# Side-chain choices in a minibinder against toxin YhaV

Target, toxin YhaV: MGDNSIITINGWAILCHPLFLQQVEALANEVENAKQKDPSNFHTRSSTKKLAAIAKLAFEKIPNDPAATEFRQGSTLGNNHKHWFRAKFFQQYRLFFRFHQESKIIIYAWVNDDSSKRAYESKADAYHIFRKMLESGHPPDNWDELLKEANNPTLMKKLTTSLDALRS

Starting binder, 70 residues: DDRKEFQKRVLKFLKTLADIAAGKGKEKEVREAVKEAKKGFKNVKSSDDSEEYAKILNDFVESLRKILFR

Co-folded model of the target and the binder:
Amino acid sequence: MGDNSIITINGWAILCHPLFLQQVEALANEVENAKQKDPSNFHTRSSTKKLAAIAKLAFEKIPNDPAATEFRQGSTLGNNHKHWFRAKFFQQYRLFFRFHQESKIIIYAWVNDDSSKRAYESKADAYHIFRKMLESGHPPDNWDELLKEANNPTLMKKLTTSLDALRS
Amino acid sequence: DDRKEFQKRVLKFLKTLADIAAGKGKEKEVREAVKEAKKGFKNVKSSDDSEEYAKILNDFVESLRKILFR
């Protein structure tokens, strides 16, 4: 476990790449807002269901056996990316992750977006998008670089600020 | 400072999971888990043994896992 991450489940150190952490924090903020607006019914909101599903995968199913056959994507990301795994939830979502058996580390990297307002949502493919992200180096495909970014929460804080500035 | 900021982000996330569990009718179990975690964090001194902080955090995570997923 790096200096900043100390969560261990079934002997696996749980790390989050800044891309995934930003997504989870955004979802958590949506859930908190929904609870404030309607405390009796916030659990029925899509954001709450999505965060709960991600948490069940990240904190329960994947750490039970990250090498399980259900998580293998084979060569869907390309022949040189077979070391990437993914867990499916609902019909269209994939949580992409890697693990390293010798160090007992799991790194959660990214969940695809199903927003209907995206310019090319009808052509979007979780595997196509994530492959392009890997080709751009964000997240890095190399294990040591991926681990370095997952151990650096300061990088995540700076990245979130830069992305928000671009979106404004 | 970065460690302190990261710990706050982790605890905020865990609080949101606790709220989800409480909203599913597990309020008593959530209150007890939060009470134990707060007690543990109060007992950690300023010279902060990272192993002891990790144990308290992981006990809390395990409690939430049992409430949410079992």
């Amino acid at each position: 476990m790096g200096d900043n991450s100390i969560i261990t489940i079934n002997g696996w150190a749980i790390l989050c790449h800044p891309l995934f952490l930003q997504q989870v924090e955004a979802l958590a903020n949506e859930v908190e807002n929904a609870k404030q607006k309607d405390p009796s019914n916030f659990h029925t909101r899509s954001s709450t269901k999505k965060l709960a599903a991600i948490a069940k995968l990240a904190f329960e199913k994947i750490p039970n056996d990250p090498a399980a056959t259900e998580f293998r994507q084979g060569s869907t990301l390309g022949n040189n990316h077979k070391h990437w795994f993914r867990a499916k939830f609902f019909q269209q979502y994939r949580l992409f992750f890697r693990f390293h058996q010798e160090s007992k580390i799991i790194i959660y990297a990214w969940v695809n977006d199903d927003s209907s307002k995206r310019a090319y949502e009808s052509k979007a493919d979780a595997y196509h998008i994530f492959r392009k992200m890997l080709e751009s180096g964000h997240p890095p495909d190399n294990w040591d670089e991926l681990l370095k970014e997952a151990n650096n929460p300061t990088l995540m804080k700076k990245l979130t600020t830069s992305l928000d500035a671009l979106r404004s | 400072d970065d460690r302190k900021e990261f710990q706050k982000r982790v605890l905020k996330f865990l609080k949101t999971l606790a709220d989800i569990a409480a909203g599913k009718g597990k309020e008593k179990e959530v209150r007890e888990a939060v009470k134990e975690a707060k007690k543990g964090f109060k007992n950690v001194k300023s010279s902060d043994d990272s192993e002891e902080y990790a144990k308290i955090l992981n006990d809390f995570v395990e409690s939430l896992r049992k409430i949410l997923f079992r």

The target site combines a hydrophobic helical surface (Val24, Val31, Leu51, Ala55, Phe59), an N-terminal stretch (Ile6, Ile7, Thr8, Ile9) and charged neighbours (Glu25, Glu32, Lys35, Glu60). The binder meets it with its first and third helices. All structures and binding effects here are computed, not measured.

Each mutant is compared with the parent sequence, the best design so far. Mutated residues belong to the binder; their contact partners belong to the target.

## Arginine 3 to serine, valine 61 to isoleucine

Problem: Do these mutations strengthen predicted binding?

Solution: No, it gets weaker. Ser3 touches Lys158, whereas arginine grazed Asp3. Ile61 keeps valine's contacts with Ile7 and Phe59, but binder Leu57 loses Ile7. Neither mutation can be singled out.

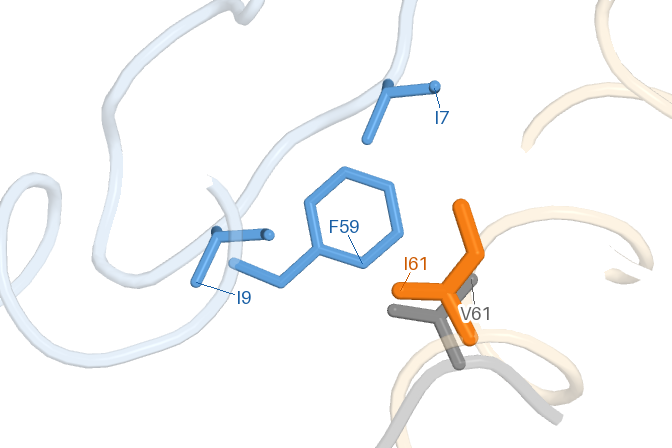
Valine 61 (gray) to isoleucine (orange), with target Ile7, Ile9 and Phe59 (blue). Each close-up shows one of several predicted models, with close polar atoms joined by dashes; a bond that most other predictions lack is treated as absent in the text.

## Lysine 12 to glutamate, glycine 23 to methionine

Problem: Is predicted binding lost here?

Solution: Yes, it declines sharply. Glu12 loses lysine's hydrogen bond to Asn29. Met23 packs against Ser40, Phe42 and His43, where glycine hardly reached, but binder Ile20 loses Val31. Methionine's bulk may displace the first helix.

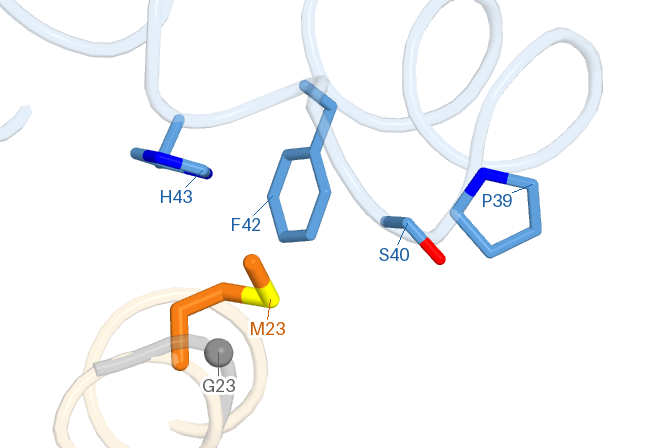
Glycine 23 to methionine, with target Ser40, Phe42 and His43.

## Arginine 3 to isoleucine, tyrosine 53 to leucine

Problem: Does this mutant improve on the parent sequence's predicted binding?

Solution: No, it is far worse. Neither new residue makes a lasting contact, and the binder shifts. Leucine may be too short to replace the Tyr53 ring against Ile6.

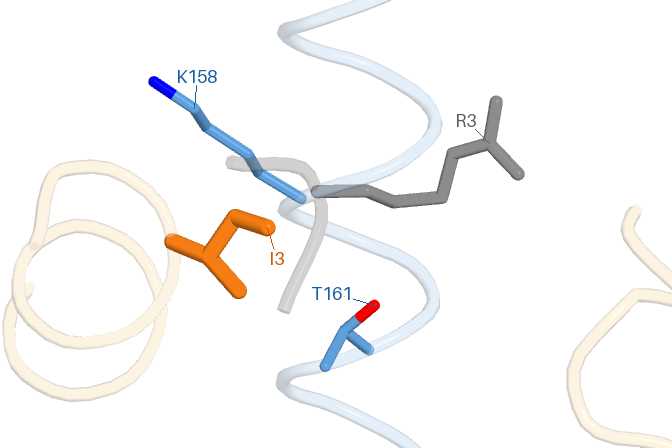
Arginine 3 to isoleucine, with target Lys158 and Thr161, the old binder overlaid on the new pose.

## Aspartate 19 to glutamate, valine 61 to isoleucine

Problem: Would this pair be a predicted gain or loss?

Solution: A loss. The longer Glu19 still touches Lys35 but loses the salt bridge and approaches Glu32, a like charge. Ile61 keeps Ile7 but loses Phe59. Either change could contribute.

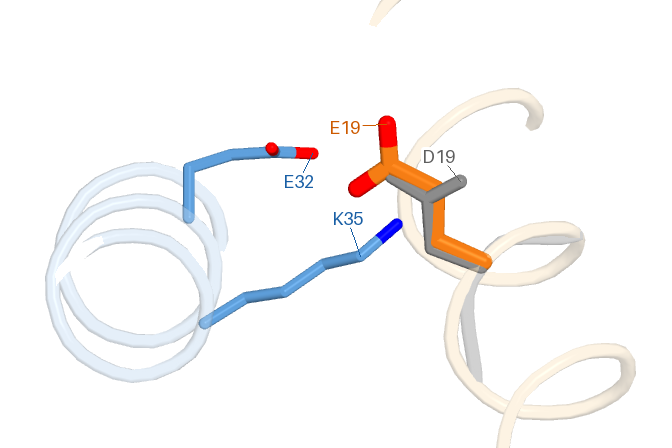
Aspartate 19 to glutamate, with target Glu32 and Lys35.

## Leucine 17 to phenylalanine, aspartate 19 to glutamate

Problem: Is this mutant likely to strengthen predicted binding?

Solution: No, it is predicted to weaken it greatly. This time Glu19 keeps the Lys35 salt bridge. Phe17 retains Ala55 but loses Phe59, while binder Arg65 and Phe69 also lose packing, suggesting that the ring crowds this patch.

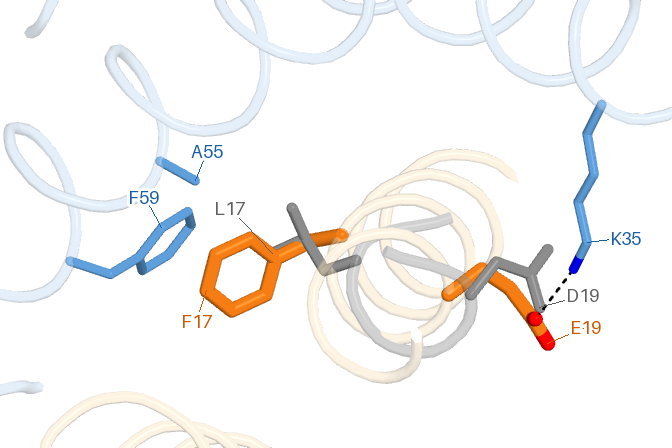
Leucine 17 to phenylalanine and aspartate 19 to glutamate, with target Lys35, Ala55 and Phe59.

## Threonine 16 to isoleucine, isoleucine 56 to valine

Problem: Would you expect these mutations to loosen the binder's hold?

Solution: No, the predicted hold is about the same. Ile16, branched like threonine, still covers Ala28 and Val31. Position 56 has no persistent target contact in either form.

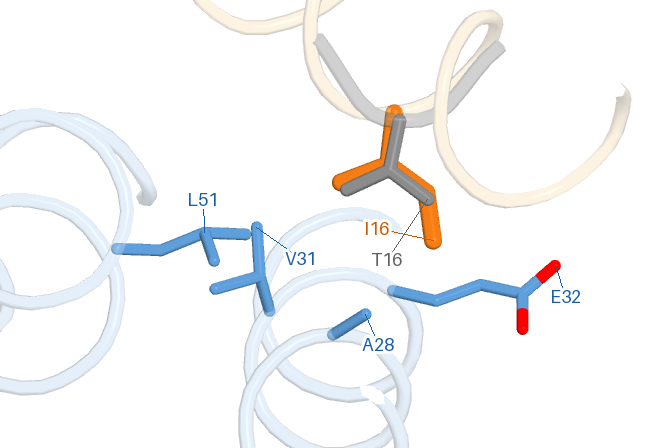
Threonine 16 to isoleucine, with target Ala28, Val31, Glu32 and Leu51.

## Threonine 16 to proline, tyrosine 53 to histidine

Problem: Does this pair strengthen predicted binding?

Solution: No, it gets much weaker. Pro16 trades Val31 for Leu51, and His53 leaves Ile6, only brushing Ser5. The binder shifts and loses its Lys12 hydrogen bond and Arg70 salt bridge. Proline, lacking a backbone NH, may distort the first helix.

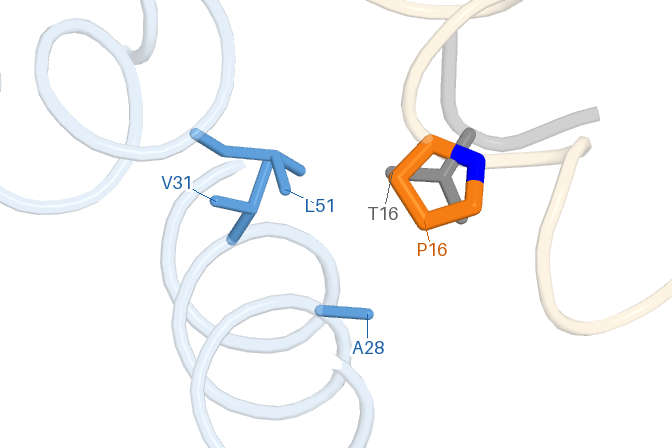
Threonine 16 to proline, with target Ala28, Val31 and Leu51.

## Arginine 3 to leucine, phenylalanine 69 to glutamate

Problem: Does predicted binding suffer here?

Solution: Yes, severely, and no reliable pose emerges. In the parent sequence, Phe69 lies against Ala55, Lys56 and Glu60. Glutamate plausibly sacrifices that packing and repels Glu60, though leucine may also contribute.

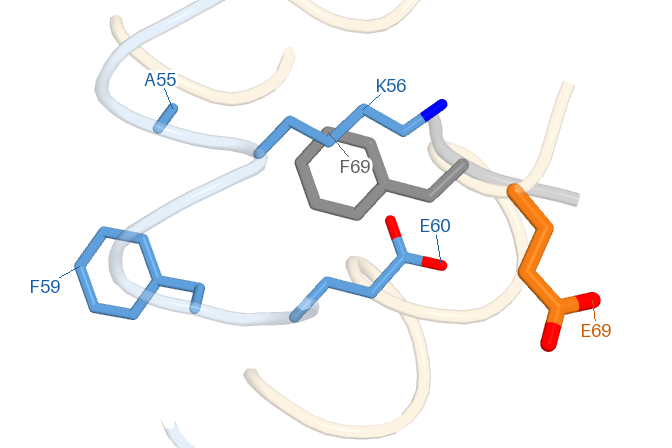
Phenylalanine 69 to glutamate, with target Ala55, Lys56, Phe59 and Glu60.

## Lysine 12 to arginine, isoleucine 20 to threonine

Problem: Compared with the parent sequence, has predicted binding improved?

Solution: No, it has declined greatly. Arg12 swaps the Asn29 hydrogen bond for a Glu32 salt bridge. Thr20 adds Leu51 and Ala52 to Val31 and Thr48, but the binder shifts. A hydroxyl may be costly among these mostly nonpolar neighbours.

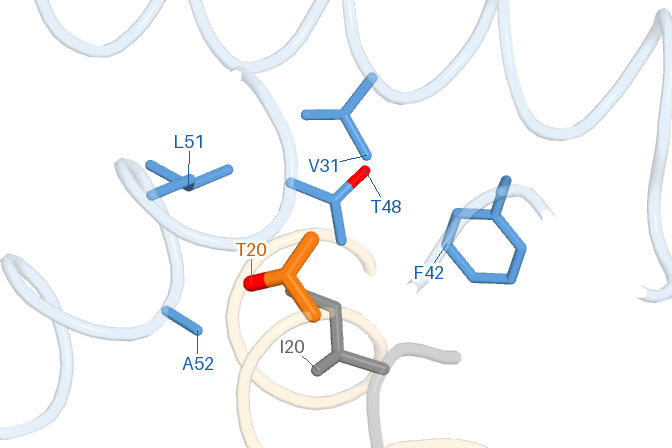
Isoleucine 20 to threonine, with target Val31, Thr48, Leu51 and Ala52.

## Arginine 65 to lysine, phenylalanine 69 to alanine

Problem: Is this a gain or a loss for predicted binding?

Solution: A large loss, with the binder's placement uncertain. Arg65 packs against Ile9 and Phe59, hydrogen-bonds to the Phe59 backbone and pairs with Glu60. Lysine keeps the charge but probably cannot do all this, while alanine removes the neighbouring ring.

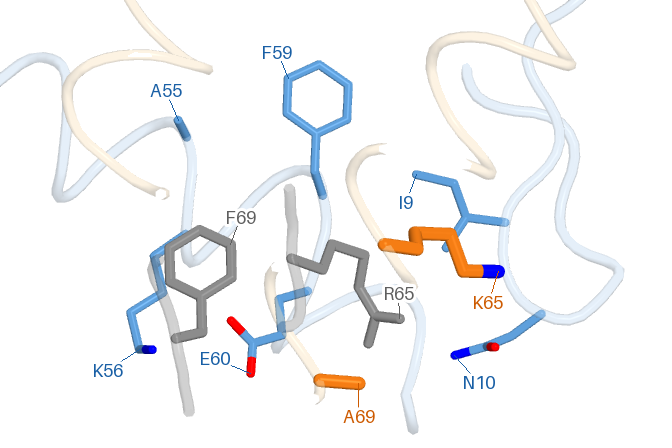
Arginine 65 to lysine and phenylalanine 69 to alanine, with target Ile9, Ala55, Phe59 and Glu60.

## Arginine 9 to lysine, asparagine 58 to valine

Problem: Are these mutations likely to strengthen predicted binding?

Solution: No, they probably weaken it greatly; no dependable pose is found. Arg9 lies against Leu21 and pairs with Glu25, which lysine may mimic poorly. Valine's side chain cannot replace Asn58's hydrogen bonds to the Ile6 and Thr8 backbone.

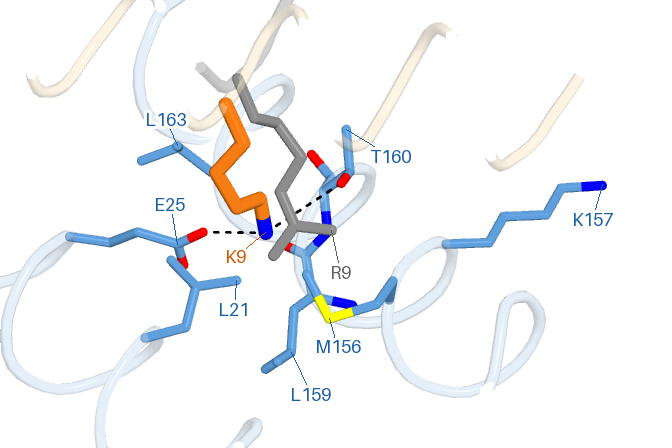
Arginine 9 to lysine, with target Leu21 and Glu25.

## Leucine 17 to glutamine, arginine 65 to lysine

Problem: Would you expect the hold to loosen?

Solution: Yes, the predicted hold loosens greatly, leaving the pose in doubt. Glutamine puts a polar amide where leucine met Ala55 and Phe59. Arg65 also contacts Phe59, so both mutations may disturb the same patch.

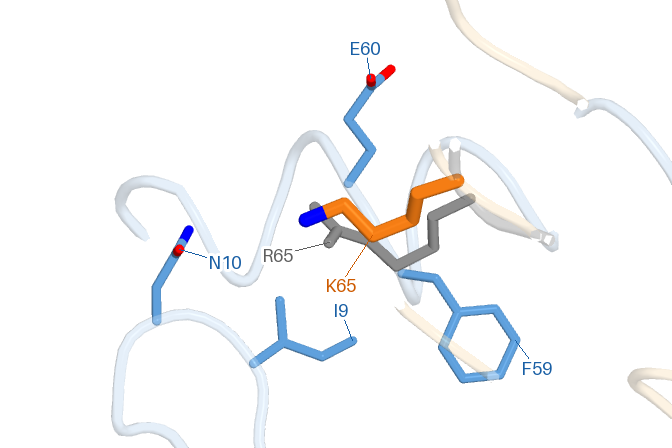
Arginine 65 to lysine, with target Ile9, Phe59 and Glu60.

## Arginine 65 to isoleucine, arginine 70 to valine

Problem: Do these mutations strengthen predicted binding?

Solution: No, it gets far weaker. Ile65 keeps only Phe59 packing, and Val70, at the binder's tip, has no stable partner. The salt bridges to Glu60 and the backbone hydrogen bond disappear, suggesting that hydrophobic contact alone is insufficient here.

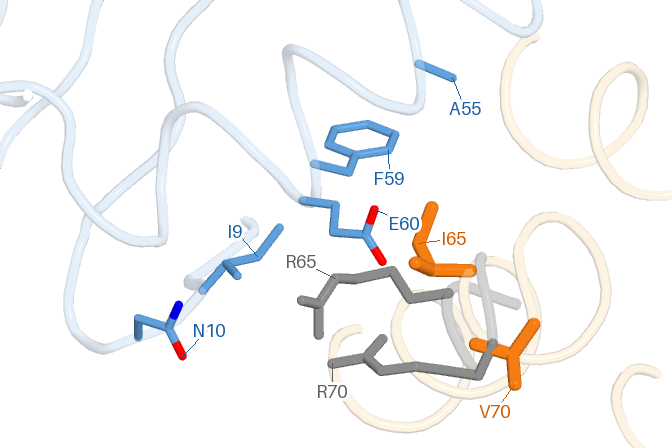
Arginine 65 to isoleucine and arginine 70 to valine, with target Ile9, Phe59 and Glu60.

## Arginine 65 to phenylalanine, phenylalanine 69 to methionine

Problem: Is predicted binding lost with this pair?

Solution: Yes, it drops steeply, and the pose is unresolved. Phe65 cannot form arginine's polar bonds, and flexible methionine may cover Ala55 and Lys56 less well than a ring.

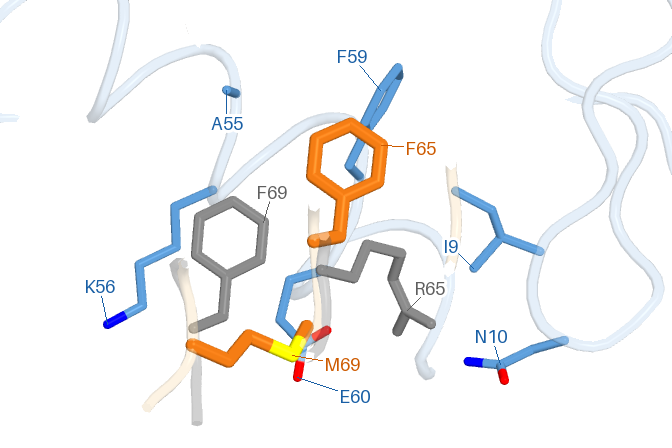
Arginine 65 to phenylalanine and phenylalanine 69 to methionine, overlaid on the parent pose, with target Ala55, Lys56, Phe59 and Glu60.

## Glycine 23 to alanine, leucine 57 to isoleucine

Problem: Does this mutant improve on the parent sequence's predicted binding?

Solution: Yes, and it becomes the new parent sequence. Ala23 settles against Phe42 and His43, which glycine only skimmed. Ile57 keeps Ile6 but loses Ile7, while binder Phe6 gains target Ile6. Alanine may fill a shallow gap and steady the helix, though the mutations' effects cannot be separated.

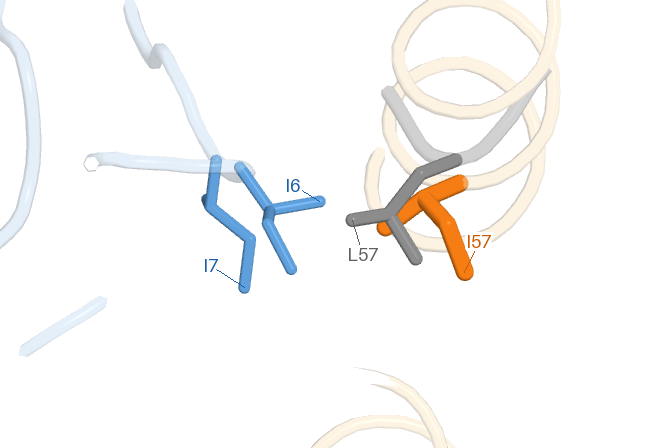
Leucine 57 to isoleucine, with target Ile6 and Ile7.

## Threonine 16 to histidine, lysine 24 to histidine

Problem: Would this pair be a predicted gain or loss?

Solution: A large loss, without a trustworthy pose. In the new parent sequence, Thr16 touches Ala28 and Val31 and hydrogen-bonds to Glu32, while Lys24 rests on His43. Since isoleucine was tolerated at 16, ring shape may matter more than the lost hydroxyl.

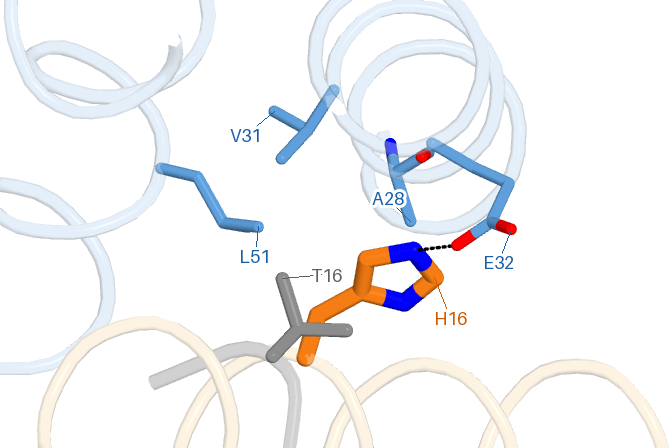
Threonine 16 to histidine, with target Ala28, Val31 and Glu32.

## Lysine 12 to arginine, lysine 15 to alanine

Problem: Is this mutant likely to strengthen predicted binding?

Solution: No, it is probably neutral. Arg12 gives up the Asn29 hydrogen bond and just grazes Glu32, while Ala15 removes a like charge near Lys35. These effects may cancel or both be small. Tolerance of Arg12 here points toward Thr20 in the earlier decline.

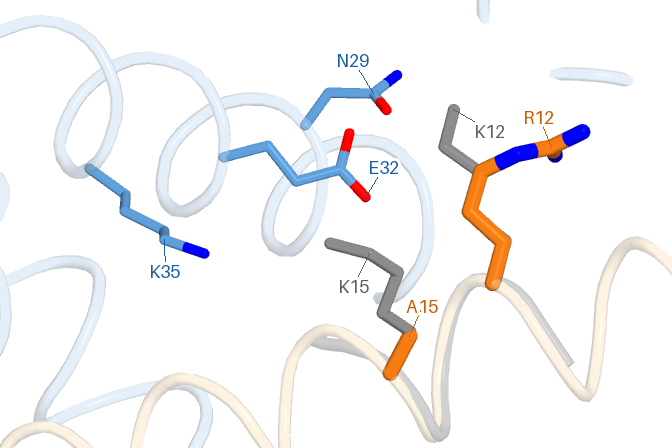
Lysine 12 to arginine and lysine 15 to alanine, with target Asn29, Glu32 and Lys35.

## Phenylalanine 6 to leucine, valine 61 to leucine

Problem: Would you expect these mutations to loosen the hold?

Solution: No, the predicted hold tightens, and both are kept. Leu6 retains target Ile6 but loses Leu21. Leu61 reaches Ile7, Ile9 and Phe59, where the parent's valine meets only Ile7. Binder Arg3 gains hydrogen bonds to the Asn4 and Ser5 backbone, although binder Lys12 loses Asn29. Leucine's shape may fill the space at 61 better than valine or isoleucine, but neither mutation is tested alone.

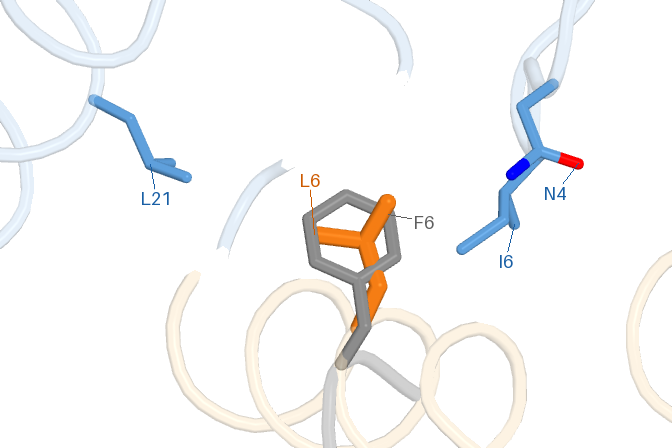
Phenylalanine 6 to leucine, with target Asn4, Ile6 and Leu21.

## The final design

The best design carries Leu6, Ala23, Ile57 and Leu61, with a confidently modelled interface and better predicted binding than the start.

Final binder: DDRKELQKRVLKFLKTLADIAAAKGKEKEVREAVKEAKKGFKNVKSSDDSEEYAKIINDFLESLRKILFR

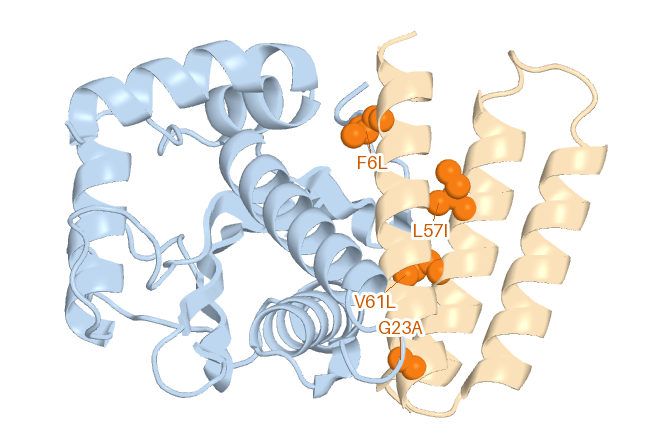
The final complex, target pale blue and binder pale orange, with changed side chains as orange spheres.

## What YhaV wants from a binder

The predictions favor a closely fitted hydrophobic core: binder Phe13, Leu17 and Leu61 around target Phe59, Ile20 against Val31, and Phe69 over Ala55 and Lys56. They favor small Ala23 beside Phe42 and His43, threonine or isoleucine at 16, and aliphatic residues at 6 and 57 against target Ile6.

Around that core, they favor keeping binder Arg65 and Arg70 paired with Glu60, Arg9 with Glu25, Asp19 with Lys35, and Asn58 bonded to the target backbone. Binder positions 12, 15 and 56 appear to allow some variation.

Because mutations come in pairs, individual warnings are inferences. The predictions argue against replacing binder Arg65, Phe69 or Tyr53, putting polar groups at 17 or 20, adding bulk at 17 or 23, and placing proline or histidine at 16.